Researcher: The target is ribosomal RNA large subunit methyltransferase H from Veillonellaceae, with this sequence: MKYHIITIGKIKEAYLTAGMNEFLKRMKPFAQVEITVLAEEKMPARPSPAEKMQVLEKEGAKMSAHIRDTSYIYALDVQGRLLSSECLAAQMEEKSVHGYSEFTFIIGGPFGLAESVRTRAHQCISFGRMTFTHQMMRLLLLEQLYRVNKIQRHEPYHW

The starting minibinder is: GKSRKEEEIDELFDRRLDADEEMLEAFNEMYERGGMSEEEEKAFQKEVEAFWKEFVAALKEARAR

The two are predicted to dock like this:
């Protein structure tokens, strides 16, 4: 299974880096995980709504340029469709049968995610309604992908 | 195959993941039942942060033994 994570900004906390590396190490024999970390776009100190939108869309255009045509695209959004690890695993299995060879996960930066990216994604999803920082969301996403990988290796599912 | 120590570290990792899942499920159930105040959400966010700091620390300690 190939996962591509597109995200904004560097991790600033050592525990987050360490936690992510634990999942990556354990997934390595069973999955290819590529993480693309893009620079945050500069936001004016007191942006108008139009200036904010322009900065977000510039950021979103860079993210979209890294999306491959053969991937199924999930955008992480706290208001997106709630998915359990089990439901996500089932979706990925279905999409793989229908020709998708890569799953792309998009995590917006501190200012949010461009509407053009939300529209470009096949689904906007959430793992819970609680808001977390975009840095913590990277760790939580890897946890979910690790759980998905374990479910896909163990048949039947946990139901 | 895996060494005995590697197996013990992986078992600790899995137990901590189970605890994390239980913690997040409990928080989501509270949210669904009646929502949470902004103050309660912030407290839970800090609990999640603390859990992951402890998770990483526990793995580091186990490897050092």
């Amino acid at each position: 299974m190939k996962y591509h994570i597109i995200t904004i900004g560097k991790i600033k906390e050592a525990y987050l880096t360490a936690g992510m590396n634990e999942f990556l190490k354990r997934m390595k024999p069973f999955a290819q995980v590529e993480i693309t970390v893009l620079a945050e776009e500069k936001m004016p100190a007191r942006p108008s709504p139009a200036e904010k939108m322009q900065v977000l869309e510039k950021e979103g255009a860079k993210m979209s340029a890294h999306i491959r045509d053969t991937s199924y695209i999930y955008a992480l959004d706290v208001q997106g469709r709630l998915l359990s690890s089990e439901c996500l695993a089932a979706q990925m299995e279905e999409k793989s049968v229908h020709g998708y060879s890569e799953f792309t996960f998009i995590i917006g930066g501190p200012f949010g995610l461009a509407e053009s990216v939300r529209t470009r994604a096949h689904q906007c999803i959430s793992f819970g309604r609680m808001t977390f920082t975009h840095q913590m969301m990277r760790l939580l996403l890897l946890e979910q992908l690790y759980r998905v990988n374990k479910i896909q290796r163990h048949e039947p599912y946990h139901w | 195959g895996k060494s005995r120590k590697e197996e013990e570290i992986d078992e600790l990792f899995d137990r901590r993941l189970d605890a994390d899942e239980e913690m997040l499920e409990a928080f989501n159930e509270m949210y669904e039942r009646g929502g949470m105040s902004e103050e309660e959400e912030k407290a839970f966010q800090k609990e999640v942060e603390a859990f992951w700091k402890e998770f990483v620390a526990a793995l580091k300690e186990a490897r050092a033994r």

Modeller: All structures and binding outcomes here are computed predictions, with no measured affinities behind them.

Researcher: In the model, does pairing L17R with E41R tighten or loosen the complex?

Modeller: It loosens the modelled complex greatly. In the binder's first helix, L17 lies against target F23, E143 and Y146, with a backbone hydrogen bond to R147. Arginine gives these up, meets target Y157 and brings its positive charge near R147. Position 41, in the second helix, only shifts from grazing target M130 to grazing T131. I suspect the lost leucine, though the mutations aren't separated.

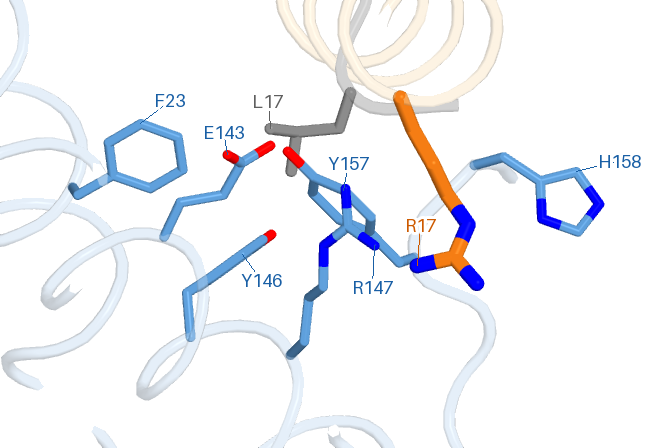
L17R near target F23, E143, Y146, R147 and Y157, with the old side chain gray, the new one orange and target residues blue. Here and below, any dashes link polar atoms that lie close in one sampled model; a bond that most other predictions lack is treated as absent in the text.

Researcher: How would you describe the impact of Y31R with L59P?

Modeller: Strongly negative, most likely. Binder Y31 normally rests on target R129, and L59 on target E22. This variant has no reliable placement, so its contacts are unknown. Arginine could repel R129, and proline could disrupt the second helix.

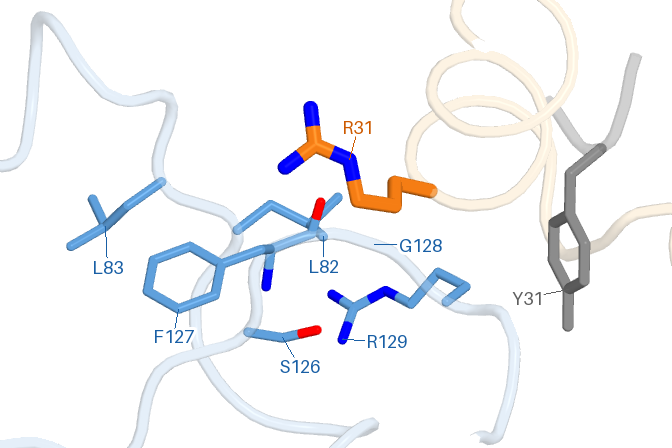
Y31R near target F127, G128 and R129, with the variant laid onto the earlier design's pose.

Researcher: I'm thinking about D10T. Is it worth it?

Modeller: Probably not; binding is predicted to fall sharply. D10, in the first helix, forms a salt bridge with target R26. Threonine keeps a hydrogen bond there but has no charge, which suggests that the charge pairing matters.

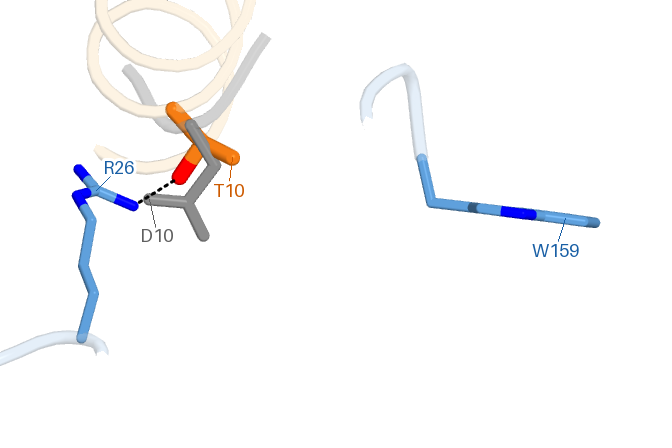
D10T with target R26 and W159.

Researcher: Is the interaction likely to be reinforced by F13Q plus E49K?

Modeller: No, likely badly undermined. Binder F13 nestles among target E22, F23, R26 and Y146, while E49, in the second helix, leans on target Y15. The model cannot place this variant with confidence. Replacing a well-surrounded ring with a polar amide is a plausible cause, but the charge reversal may contribute.

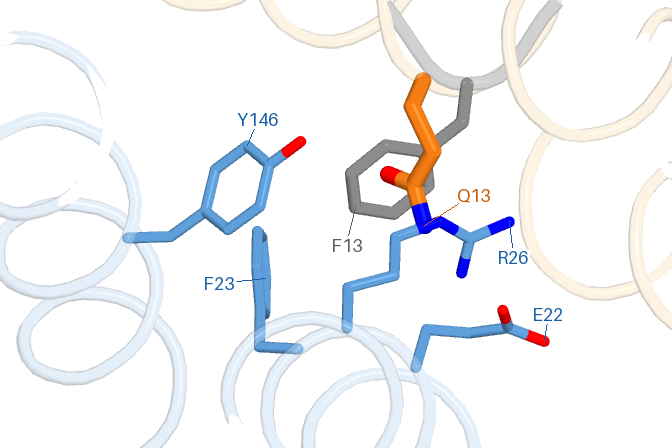
F13Q near target E22, F23, R26 and Y146, with the variant laid onto the earlier design's pose.

Researcher: Do D14E and V56M together tighten or loosen the modelled complex?

Modeller: They tighten it in the model, and this variant becomes the reference. In the first helix, E14 keeps the salt bridge to target K150 and also touches and hydrogen-bonds to Y146. In the second, V56 reached only target A18, whereas M56 spreads across Y15, A18 and G19. Binder E41 also gains a hydrogen bond to target T131. Both longer side chains seem to use available room, but neither can take the credit alone.

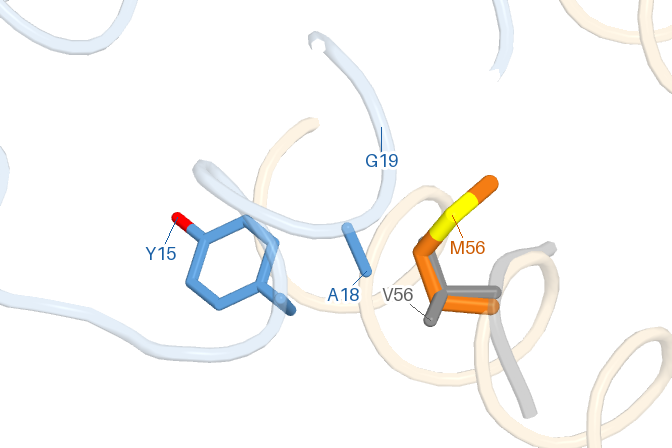
V56M with target Y15, A18 and G19.

Researcher: What impact would R4P have on binding?

Modeller: Negligible, most likely. Position 4 is near the start of the first helix, and neither residue makes lasting contact with the target. Proline is often tolerated in a helix's first turn. The reference keeps R4.

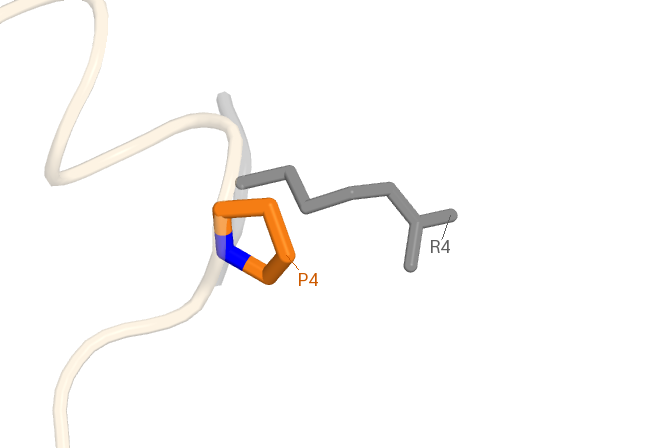
R4P, with no target residue close enough to be drawn.

Researcher: Would E21W be worth making?

Modeller: Not for binding; no real change is expected. E21, in the first helix, lies along target R147 and forms a salt bridge with it. Tryptophan loses the bridge but touches both R147 and Q144, perhaps an even trade. It isn't carried forward.

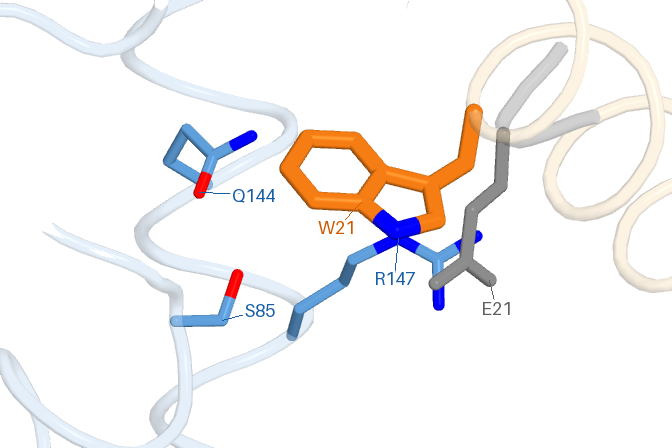
E21W with target S85, Q144 and R147.

Researcher: Are D20S and F27M likely to reinforce the interaction?

Modeller: No, they likely weaken it greatly. Both are in the first helix. D20 pairs with target R147 but sits near the like-charged E143; serine drops the salt bridge and hydrogen-bonds to E143. F27 rests on target M130, and methionine adds G128 and F132. However, binder F13 loses target E22 and Y146, and binder E14 loses its hydrogen bond to Y146. The new contacts may come at the expense of more valuable ones along the helix.

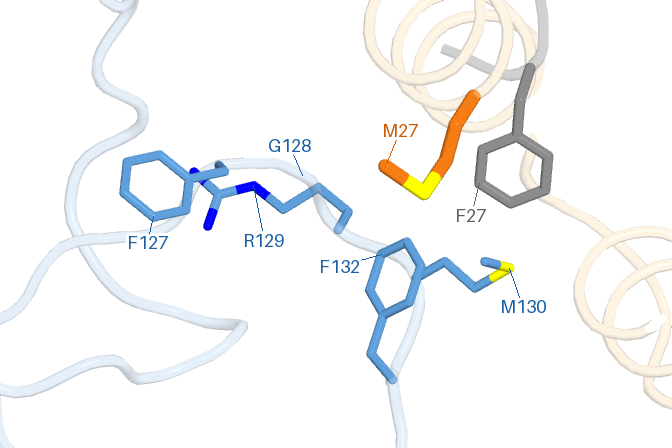
F27M with target F127, G128, R129, M130 and F132.

Researcher: Does the model show a tighter or looser complex with L59V and R63M?

Modeller: The predicted complex is much looser. Late in the second helix, L59 touches target E22, and R63 forms a salt bridge with it, despite the nearby target K25 and R26. Valine no longer holds contact, and methionine merely brushes E22. Binder F13 also loses target Y146. Releasing both holds on E22 may unseat this end of the binder.

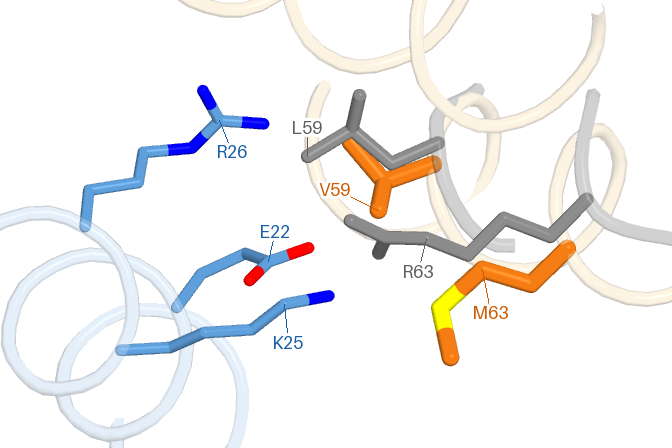
R63M and L59V with target E22, K25 and R26.

Researcher: How would you describe the effect of K53L?

Modeller: Very negative, most likely. Lysine and leucine both lie against target Y15 from the second helix, and binder Q45 shifts from target F132 to M130. These contacts don't explain so large a drop.

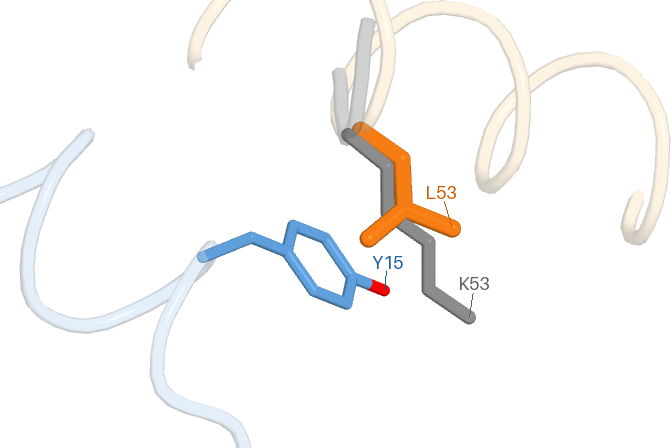
K53L with target Y15.

Researcher: What about E21Y? Is that worth it?

Modeller: Not for binding; it is predicted to stay about the same. Tyrosine remains against target R147 without the salt bridge. As with tryptophan, a ring beside arginine seems an adequate substitute for the acid. The reference keeps E21.

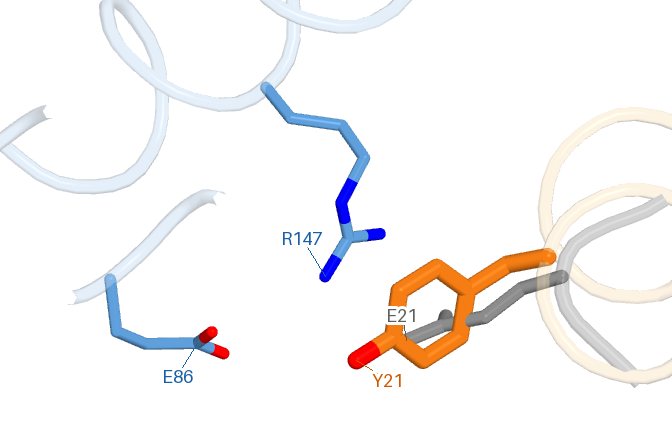
E21Y with target E86 and R147.

Researcher: Is V48F likely to reinforce the interaction?

Modeller: No, likely undermine it. V48, in the second helix, sits on target F132. Phenylalanine instead reaches target Y15, M136, L139 and L140, but the binder shifts. Its F13 and E14 lose contacts with target Y146, and its E21 no longer lies along R147. The ring suits this hydrophobic patch chemically, yet seems too bulky to let the first helix stay seated.

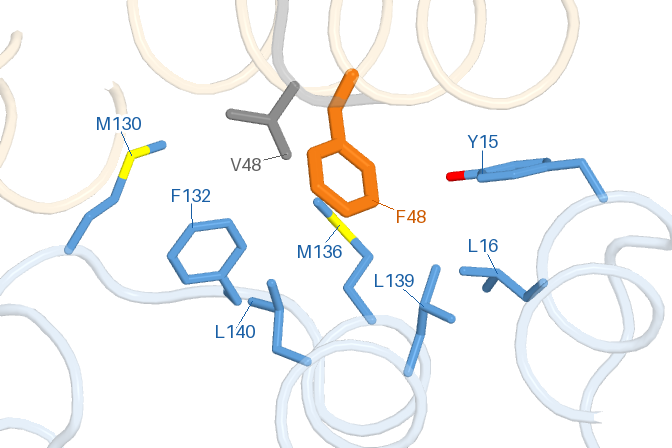
V48F with target Y15, F132, M136, L139 and L140.

Researcher: Does D10Y with E41L tighten or loosen the modelled complex?

Modeller: It loosens it greatly in the model, leaving no dependable pose. Tyrosine cannot reproduce binder D10's salt bridge to target R26, and leucine lacks the polar group with which binder E41 hydrogen-bonds to target T131. D10T points to position 10 as a suspect, but either mutation could contribute.

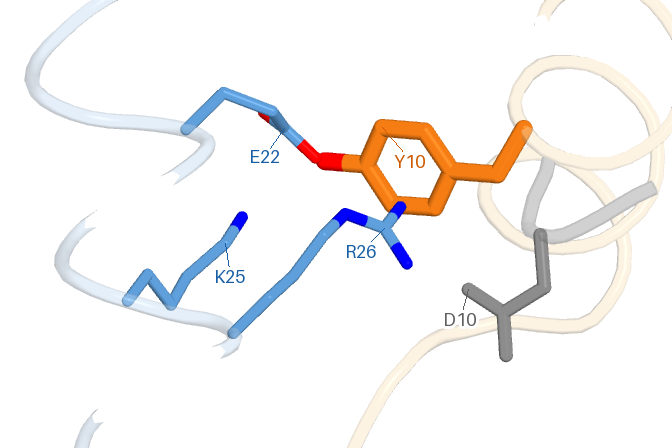
D10Y near target E22, K25 and R26, with the variant laid onto the earlier design's pose.

Researcher: What impact would D20H have?

Modeller: Positive, most likely, and this variant becomes the reference. Histidine gives up the salt bridge to target R147, but rests against E143 and hydrogen-bonds to it, where aspartate faced a like charge. Binder E41 also settles onto target M130. Serine removed that repulsion and made a hydrogen bond too, so the ring's added contact may matter, though F27M clouds that comparison.

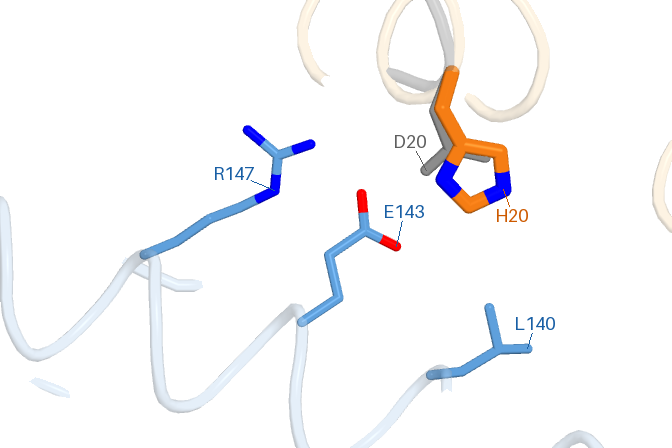
D20H with target L140, E143 and R147.

Researcher: I'm considering D10W with E14F. Are they worth it?

Modeller: Probably not; a steep fall in binding is predicted, and the model finds no convincing placement. Binder D10 pairs with target R26, while E14 pairs with target K150 and hydrogen-bonds to Y146. These bulky, uncharged rings can supply neither salt bridge, which may leave the first helix poorly anchored.

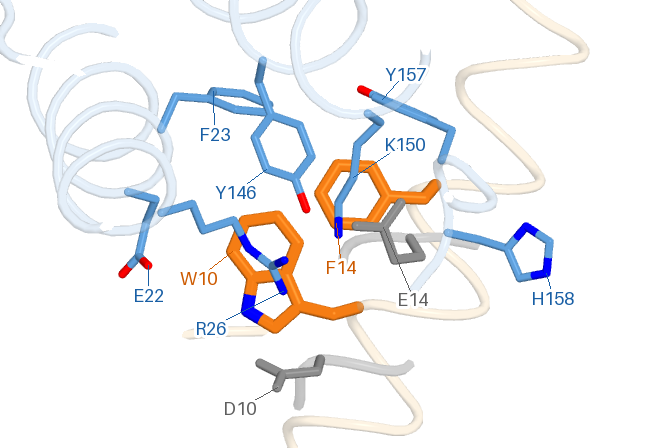
E14F and D10W with target F23, R26, Y146 and K150 among the surrounding residues.

Researcher: Is R63E likely to reinforce the interaction?

Modeller: No, it likely leaves it as is. Arginine pairs with target E22 while facing the positive K25 and R26. Glutamate pairs with K25 while facing the negative E22. This mixed patch apparently offers either charge both a partner and a penalty. R63 stays.

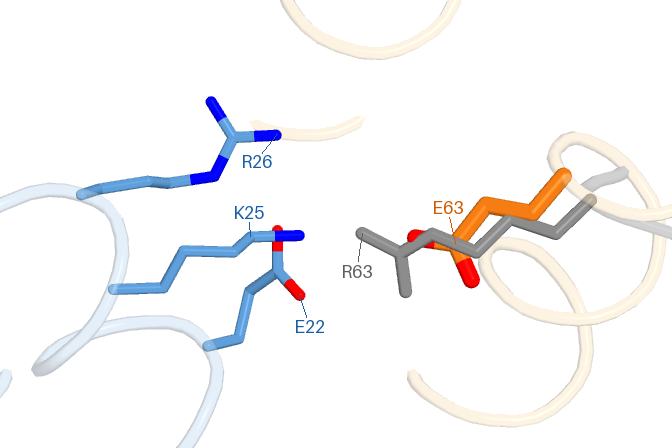
R63E with target E22, K25 and R26.

Researcher: Does E41K tighten or loosen the modelled complex?

Modeller: Neither; predicted binding is essentially unchanged. Lysine keeps the contact with target M130 and loses the hydrogen bond to the T131 backbone. That bond appears dispensable here, which also suggests that the earlier pairs involving position 41 suffered mainly from their other mutations. The reference keeps E41.

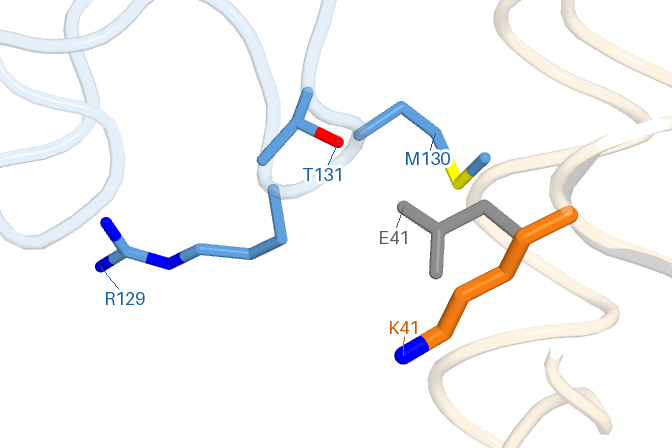
E41K with target R129, M130 and T131.

Researcher: Which design is best overall?

Modeller: The one carrying D14E, D20H and V56M. It has a confidently modelled interface and is predicted to bind far better than the start. Its sequence is: GKSRKEEEIDELFERRLDAHEEMLEAFNEMYERGGMSEEEEKAFQKEVEAFWKEFMAALKEARAR

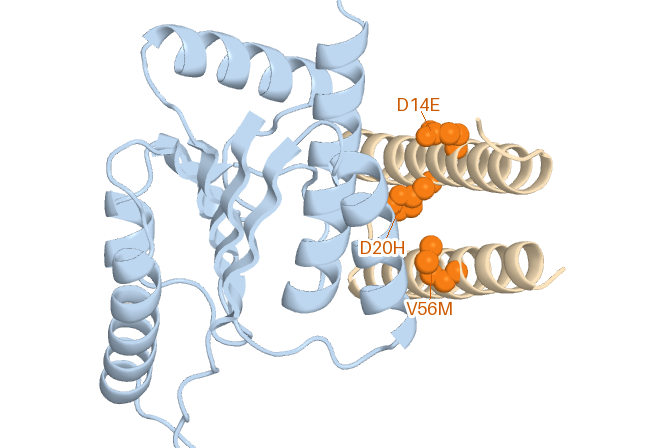
The final complex, with the target pale blue, the binder pale orange and the side chains that differ from the start as orange spheres.

Researcher: What does this target want from a binder?

Modeller: Along the first helix, the predictions favor acids at 10 and 14 facing target R26 and K150, and histidine at 20 against target E143. They also favor keeping hydrophobic F13 and L17 on target F23 and Y146, though each was changed only as part of a pair.

On the second helix, they favor compact V48 on target F132, K53 beside Y15, and L59 against E22. Methionine at 56 covers target Y15, A18 and G19, with its predicted benefit seen only alongside E14. Binder W52 contacts target Y15, F23, M136 and L139, while binder F27, M36 and F44 gather around target M130. Of these, only F27 was varied.

There is more freedom at binder positions 4, 21, 41 and 63, where the single mutations change predicted binding little. The predictions argue against removing the charge at 10, putting leucine at 53 or releasing both holds on target E22. They also argue against bulk at 48, where added local contacts come with losses at target Y146 and R147.